# Shaping a minibinder against a hemerythrin-like protein

A methionine, with its flexible, oily side chain, marked the binding site on the target, a hemerythrin-like domain-containing protein from Paenibacillaceae. A 68-residue minibinder approached it with two helices. All structures and effects described here came from computation, not from experiment.

Target sequence: MPHAVNSPLYALYMRYDQWKEEHDALYGRLLELCKLMRWNPGNFDYPFWGTHHRNVHEKFIPFMNDWQAHLAREKEIIYPIAKSAICGGRMGPAAVLEQEDVIAGQFYEAYLAAVKAEESPEDCLSRLLQVLMIIAEHFRVENETVVPAAERLLEEIEYIGS

Starting binder: MKSSKSKKKAAQRAKYEKEFMKLWAQFRALREEIINSDSDDEDEDEKLLKKYVELYYIILKEFPKLIR

The two are predicted to dock like this:
């Protein structure tokens, strides 16, 4: 087996640009969902909460499907770098990201269960907000730590290879 | 009387929001500590992560109430 093909640096070099494009597009969709959730924050007493929940839900489910697929690719491409001392101390941002992945899954399952149990639209929207908060924190950790470190590392590789 | 009760509820809401913002600051400070930890003590690392997760669940429970 070629020793360079399975290295974290090779995966990063070959797949980072596609991952980053996907990452940035999902972040934009997250921001659109957050704006939709805050479209009228005084309206948690709004008499048409059923319609509002359905509108948000329609956008939220495809976003979560795409985000979960993106997360699977992150574990191959990004998490090995996030475990590196390049991104921080001994634990690094990977320790936080791995906990956030578990917590996001738990709260998303709770949201889906609430929808299936036909809980009130207000309660379902509150659970949806919890999931969005977790994902927003996930993006914040990546954008503040892992992305800058990955880009510095790729710049160094380009220098050496020139 | 009505004005007095309304002012009392507004003051309680403001105090609650201030306490939440302190908790949020603790959460983000603890995250930074975990990310940058140079500790050689795995027991201390596990303690920090547990505390972070506990704070996470508290904040997640309270967050929807704050933005209503």

That methionine, target M133, formed a hydrophobic patch with I103, F107 and I134, covered by binder helix 2. From helix 1, binder R31 reached the target's acidic E100 and E137, while the connecting loop ran alongside target R90. Each mutant carried substitutions in the binder and was compared with the running best, initially the starting design.

## Mutant 1

There was reason to expect that S37→L + Y52→M + L60→I + F63→E weakened binding. Binder position 52 lost its hydrogen bond to target E100, and position 63 put a charge against the target's nonpolar W39 and M133. Either could have been costly.

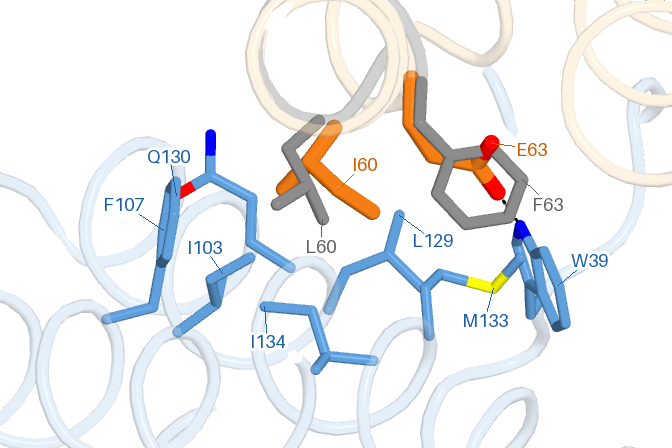
L60→I and F63→E near target W39, F107 and M133, with old side chains gray, new ones orange and target residues blue. Here and below, any dashes link polar atoms that lie close in one sampled model; the text counts only contacts that most of the models share.

## Mutant 2

With I35→E + E42→L + V53→A + F63→V in place, predicted binding was far worse. The binder could not be placed reliably, so its new contacts were unknown. Binder I35 had rested on target G92, P93 and T145, perhaps a poor setting for a carboxylate.

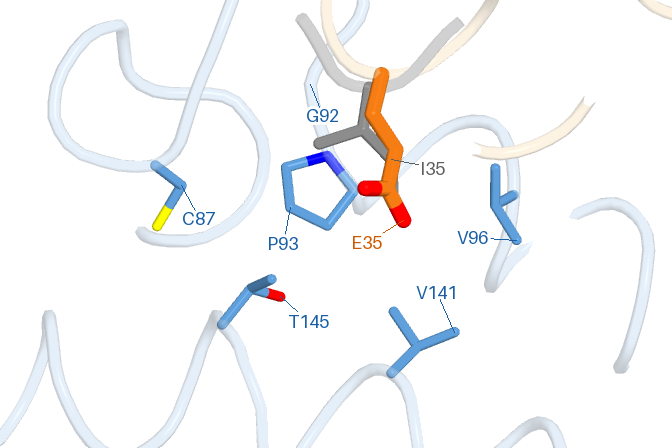
I35→E near target G92, P93 and T145.

## Mutant 3

The computed verdict on R28→W + Y56→Q + P64→S + R68→N was greatly reduced binding. Binder Y56 had covered target E100, I103, M133 and I134, a surface glutamine only grazed. Salt bridges from binder R68 to target E122 and binder R31 to target E100 also vanished, suggesting cumulative damage.

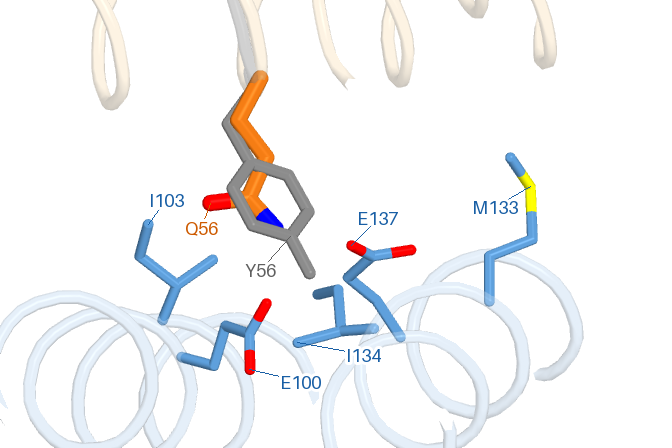
Y56→Q beside target E100, I103, M133 and I134.

## Mutant 4

When R28→S + R31→K was tried, modelled binding held about steady, and the starting design stayed. Lysine kept the salt bridges to target E100 and E137, whereas serine gave up position 28's bridge to target E137. Positive charge at binder position 28 therefore seemed dispensable.

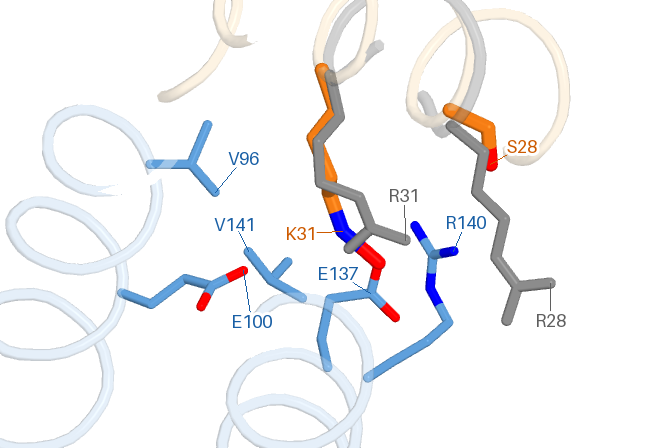
R31→K and R28→S near target E100, E137 and R140.

## Mutant 5

I34→T + S37→Y + D45→W + F63→I was expected to make binding weaker. Threonine scarcely reached target M91 and V96, and target R90 lost its salt bridge and backbone hydrogen bond with binder positions 45 and 37, respectively. The tryptophan's new packing apparently did not compensate.

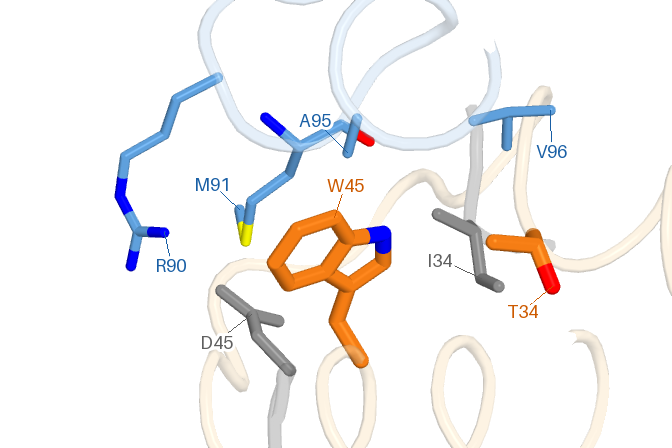
D45→W and I34→T near target R90, M91 and V96.

## Mutant 6

Carrying I35→V + S39→G + D40→N + Y57→R, the binder was predicted to bind far worse. Arginine preserved the hydrogen bond to target Q106 but not the ring's packing on I103 and F107. The binder also lost its backbone hydrogen bonds to the target loop, so either region could have been responsible.

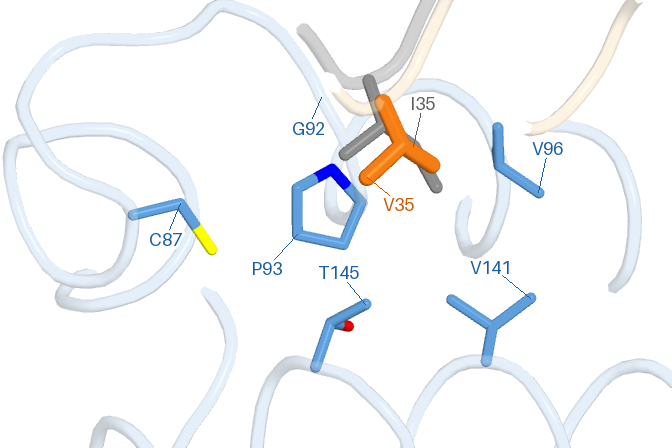
I35→V near target G92, P93 and T145.

## Mutant 7

For R31→Y + D45→E + K61→Y + P64→F, the prediction was sharply reduced binding. Binder Y31 still lay against target V96 and V141 but, being neutral, formed no salt bridges with E100 and E137. Binder position 45 also lost its bridge to target R90, pointing to missing charge pairs as the cause.

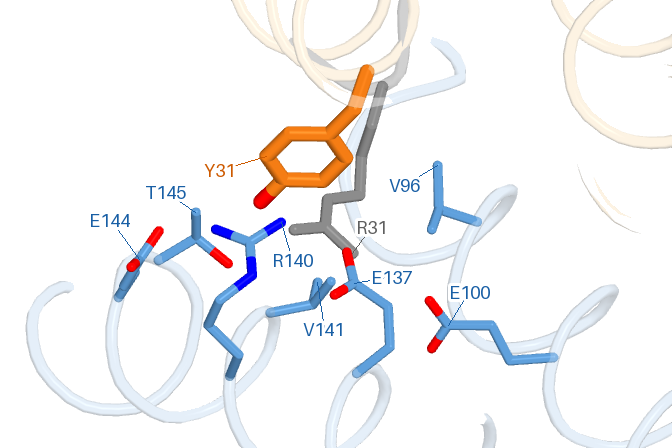
R31→Y among target V96, E100, E137 and V141.

## Mutant 8

After R28→K + R31→K + D40→F + L49→F, computed binding remained about level, and nothing was carried forward. Binder K31 again paired with target E100 and E137. Other changes may have cancelled: binder position 49 exchanged target M91 for Q99, and binder Y56 replaced Y52 in hydrogen bonding to target E100.

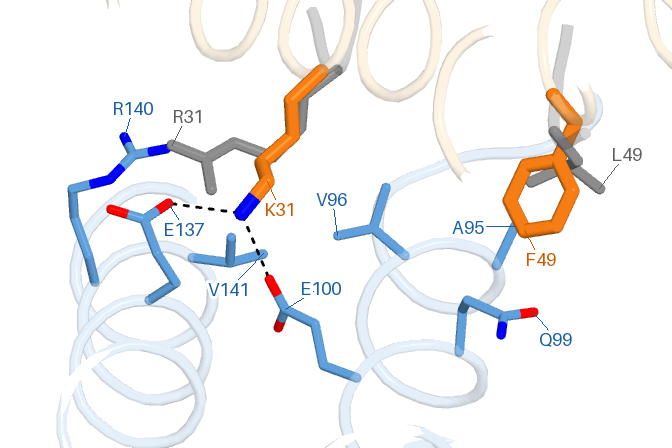
R31→K and L49→F near target A95, Q99, E100 and E137.

## Mutant 9

There was reason to expect that E17→M + W24→M strengthened binding, and this mutant became the running best. Binder position 24 kept target M133 and traded E137 for F44, which binder M17 also brushed. Flexible methionine plausibly suited this aromatic loop residue, although neither substitution was tested alone.

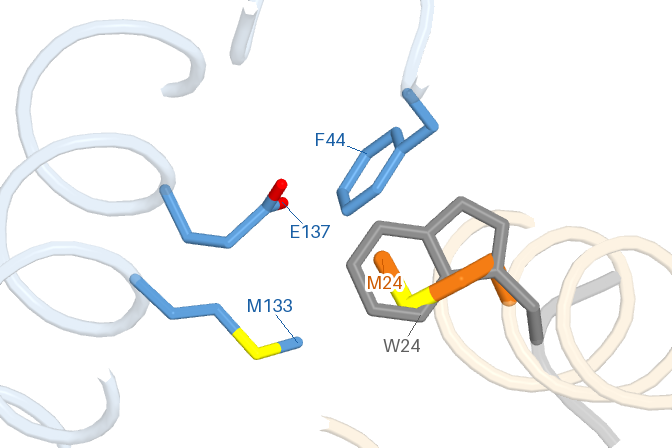
W24→M near target F44, M133 and E137.

## Mutant 10

With M21→F + R28→S + Y57→I + I67→S added, modelled binding was far worse. Binder position 21 let go of target F44, and position 57 of target I103, Q106 and F107. Serine could not reproduce binder I67's packing against target P47, W49 and L129. Widespread loss of hydrophobic contact was the likely cause.

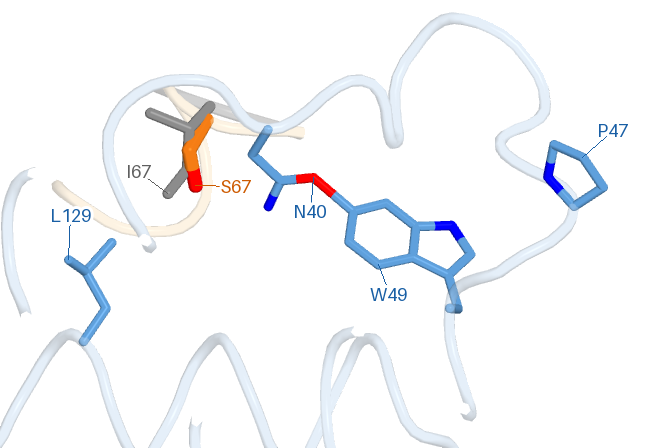
I67→S near target P47, W49 and L129.

## Mutant 11

The predicted verdict on R31→E + V53→Y + F63→T + R68→F was much weaker binding. Binder E31 gained a salt bridge to target R140 but faced probable repulsion from E100 and E137. Threonine at binder position 63 also lost the target's W39 and F44.

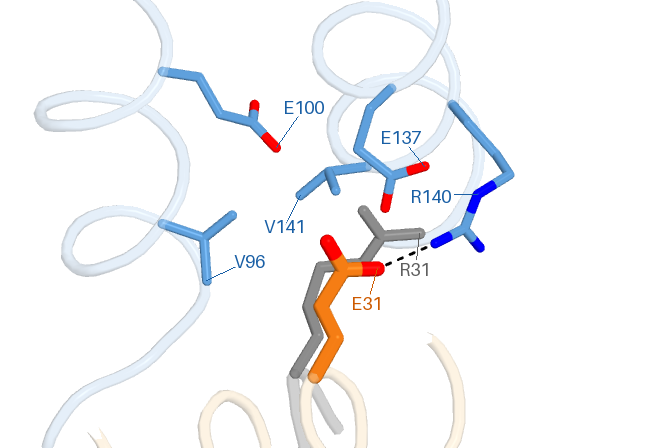
R31→E among target E100, E137 and R140.

## Mutant 12

When M21→E + F27→Q + I35→V + Y57→R was tried, computed binding dropped steeply. Binder position 21 lost target F44, position 57 lost target I103 and F107, and binder R31 parted from target E100. New polar contacts, including binder Q27's hydrogen bond to target E137, seemed a poor exchange.

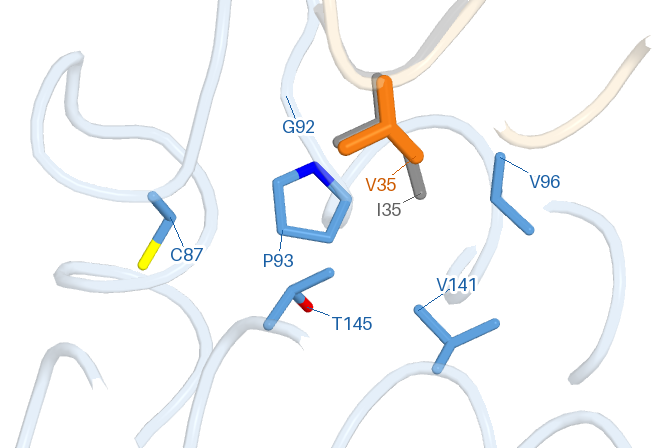
I35→V beside target G92, P93 and V96.

## Mutant 13

M17→F + Y56→L + Y57→F + I67→L was expected to leave binding about the same, and was not retained. Binder F57 still covered target I103 and F107 without bonding to Q106, suggesting that the ring mattered more than the hydroxyl. Both leucines kept part of the earlier packing.

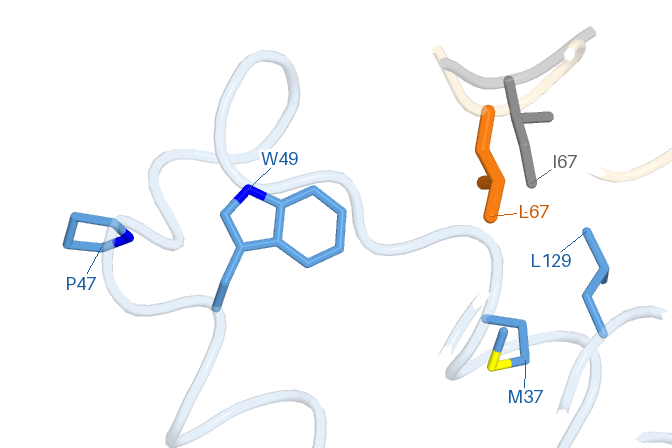
I67→L near target P47, W49 and L129.

## Mutant 14

With F20→L + R28→W in place, the binder was predicted to bind worse. Leucine lost binder F20's contact with target F44, while tryptophan replaced the salt bridge to target E137 with a hydrogen bond. Since that bridge had seemed dispensable earlier, the missing phenyl ring was the likelier cause.

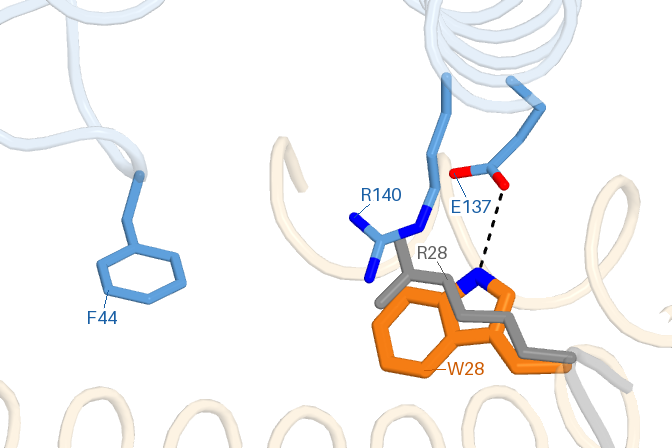
R28→W near target F44, E137 and R140.

## Mutant 15

The computed verdict on R28→W + L60→I + P64→G + I67→T was improved binding, making this the running best. This time, with binder F20 present, W28 packed against target F44 as well as hydrogen bonding to E137. Binder I60 kept leucine's contacts, while G64 and T67 hydrogen bonded to target S126. No single substitution could be credited.

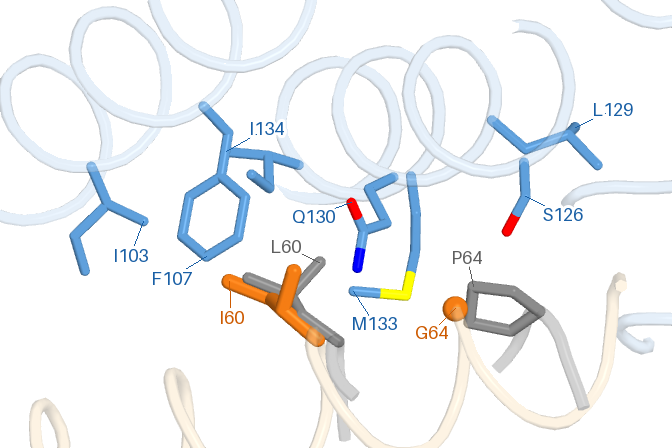
L60→I and P64→G near target F107, S126, Q130 and M133.

## Mutant 16

After F20→L + E42→A + I59→F + F63→E, modelled binding fell sharply. No dependable arrangement of the complex emerged to explain why. Binder F63 had nestled among target W39, F44, L129, Q130 and M133, where burying a charge would probably be costly.

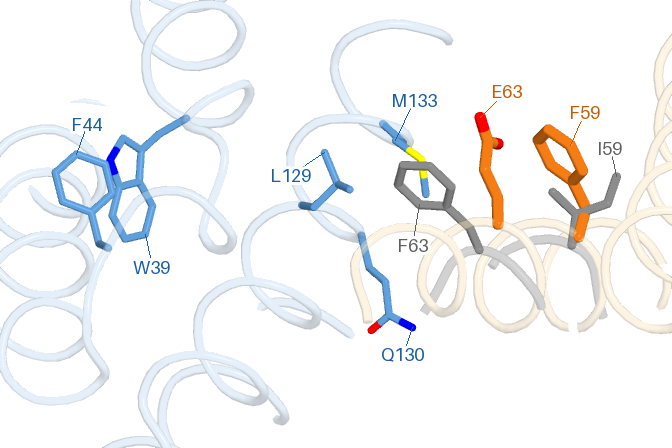
F63→E and I59→F near target W39, F44 and M133.

## Mutant 17

There was reason to expect weaker binding from R13→L + R31→E + S37→Q + D41→Q. Leucine could not keep binder R13's hydrogen bond to the backbone of target Y46. Binder E31 again faced target E100 and E137, whose repulsion may have outweighed its pairing with R140.

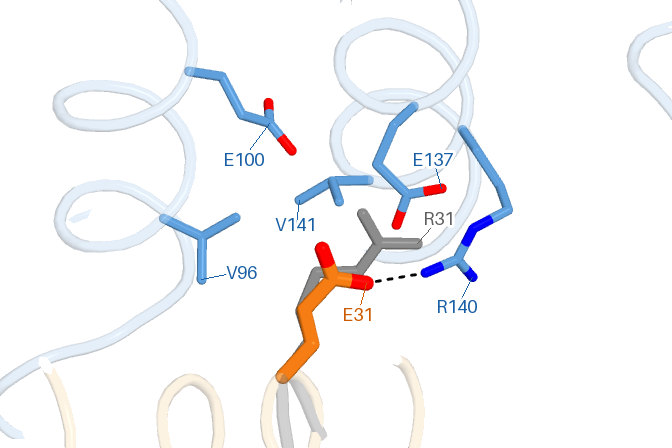
R31→E beside target E100, E137 and R140.

## Mutant 18

With I35→V + S39→G in place, predicted binding was about the same, and the running best stood. Valine packed against target P93 and T145, although hydrogen bonds to target G89 and R90 disappeared. This tolerance suggested that mutant 6 had suffered mainly from its other substitutions, though the backgrounds differed.

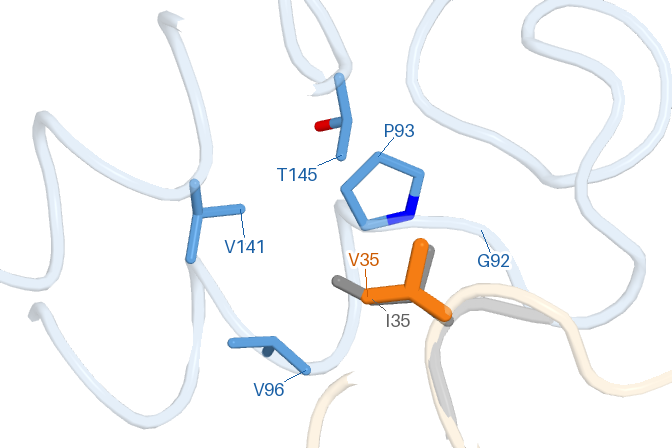
I35→V near target P93 and T145.

## Mutant 19

For R31→E + Y56→I + I60→V + R68→Q, the modelled verdict was reduced binding. Glutamate again met like charges at target E100 and E137, and binder position 68 lost its salt bridge to target D123. The smaller side chains at binder positions 56 and 60 covered less of the hydrophobic patch, possibly adding to the cost.

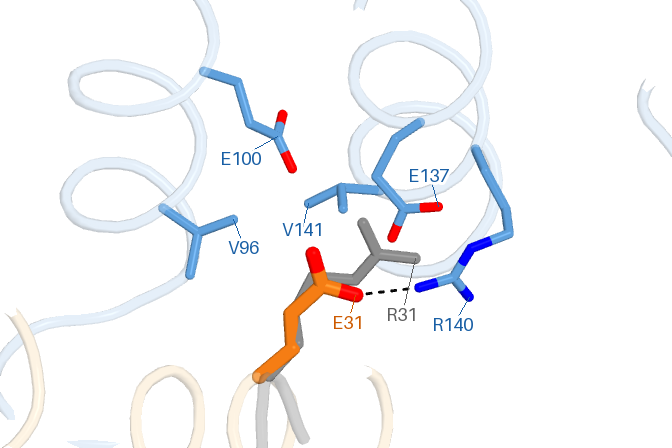
R31→E near target V96, E100 and E137.

## What the target wanted from a binder

The overall best was mutant 15, which differed from the start by E17→M + W24→M + R28→W + L60→I + P64→G + I67→T and had a confidently predicted interface.

Final binder: MKSSKSKKKAAQRAKYMKEFMKLMAQFWALREEIINSDSDDEDEDEKLLKKYVELYYIIIKEFGKLTR

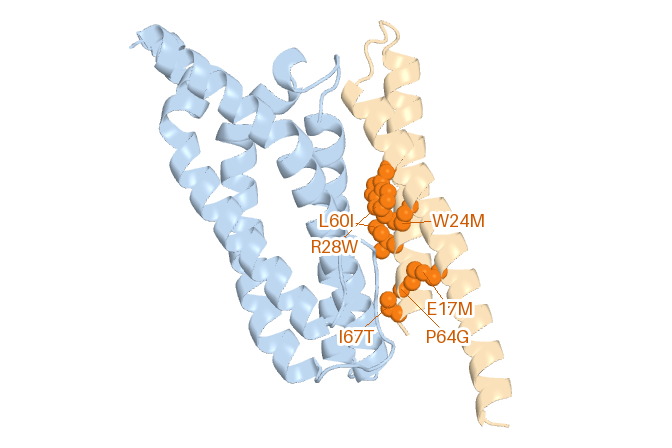
The final complex, with the target pale blue, the binder pale orange and side chains that differed from the start as orange spheres.

The predictions favored arginine or lysine at binder position 31, facing target E100 and E137. On helix 2, they favored an aromatic ring at 57 over target I103 and F107, hydrophobic side chains at 56, 59 and 60, and phenylalanine at 63 against target M133. Both improvements added packing on target F44, which ended up surrounded by binder F20, M21, M24, W28 and F63.

At the edges, the favored designs kept binder I34 and D45 against the target's M91 and R90, accepted isoleucine or valine at 35, and accommodated small hydrogen-bonding residues at 64 and 67. The predictions disfavored mutants with glutamate at binder positions 31, 35 or 63, or without the ring at 20, 57 or 63. Because substitutions always came in groups, these preferences remained inferences.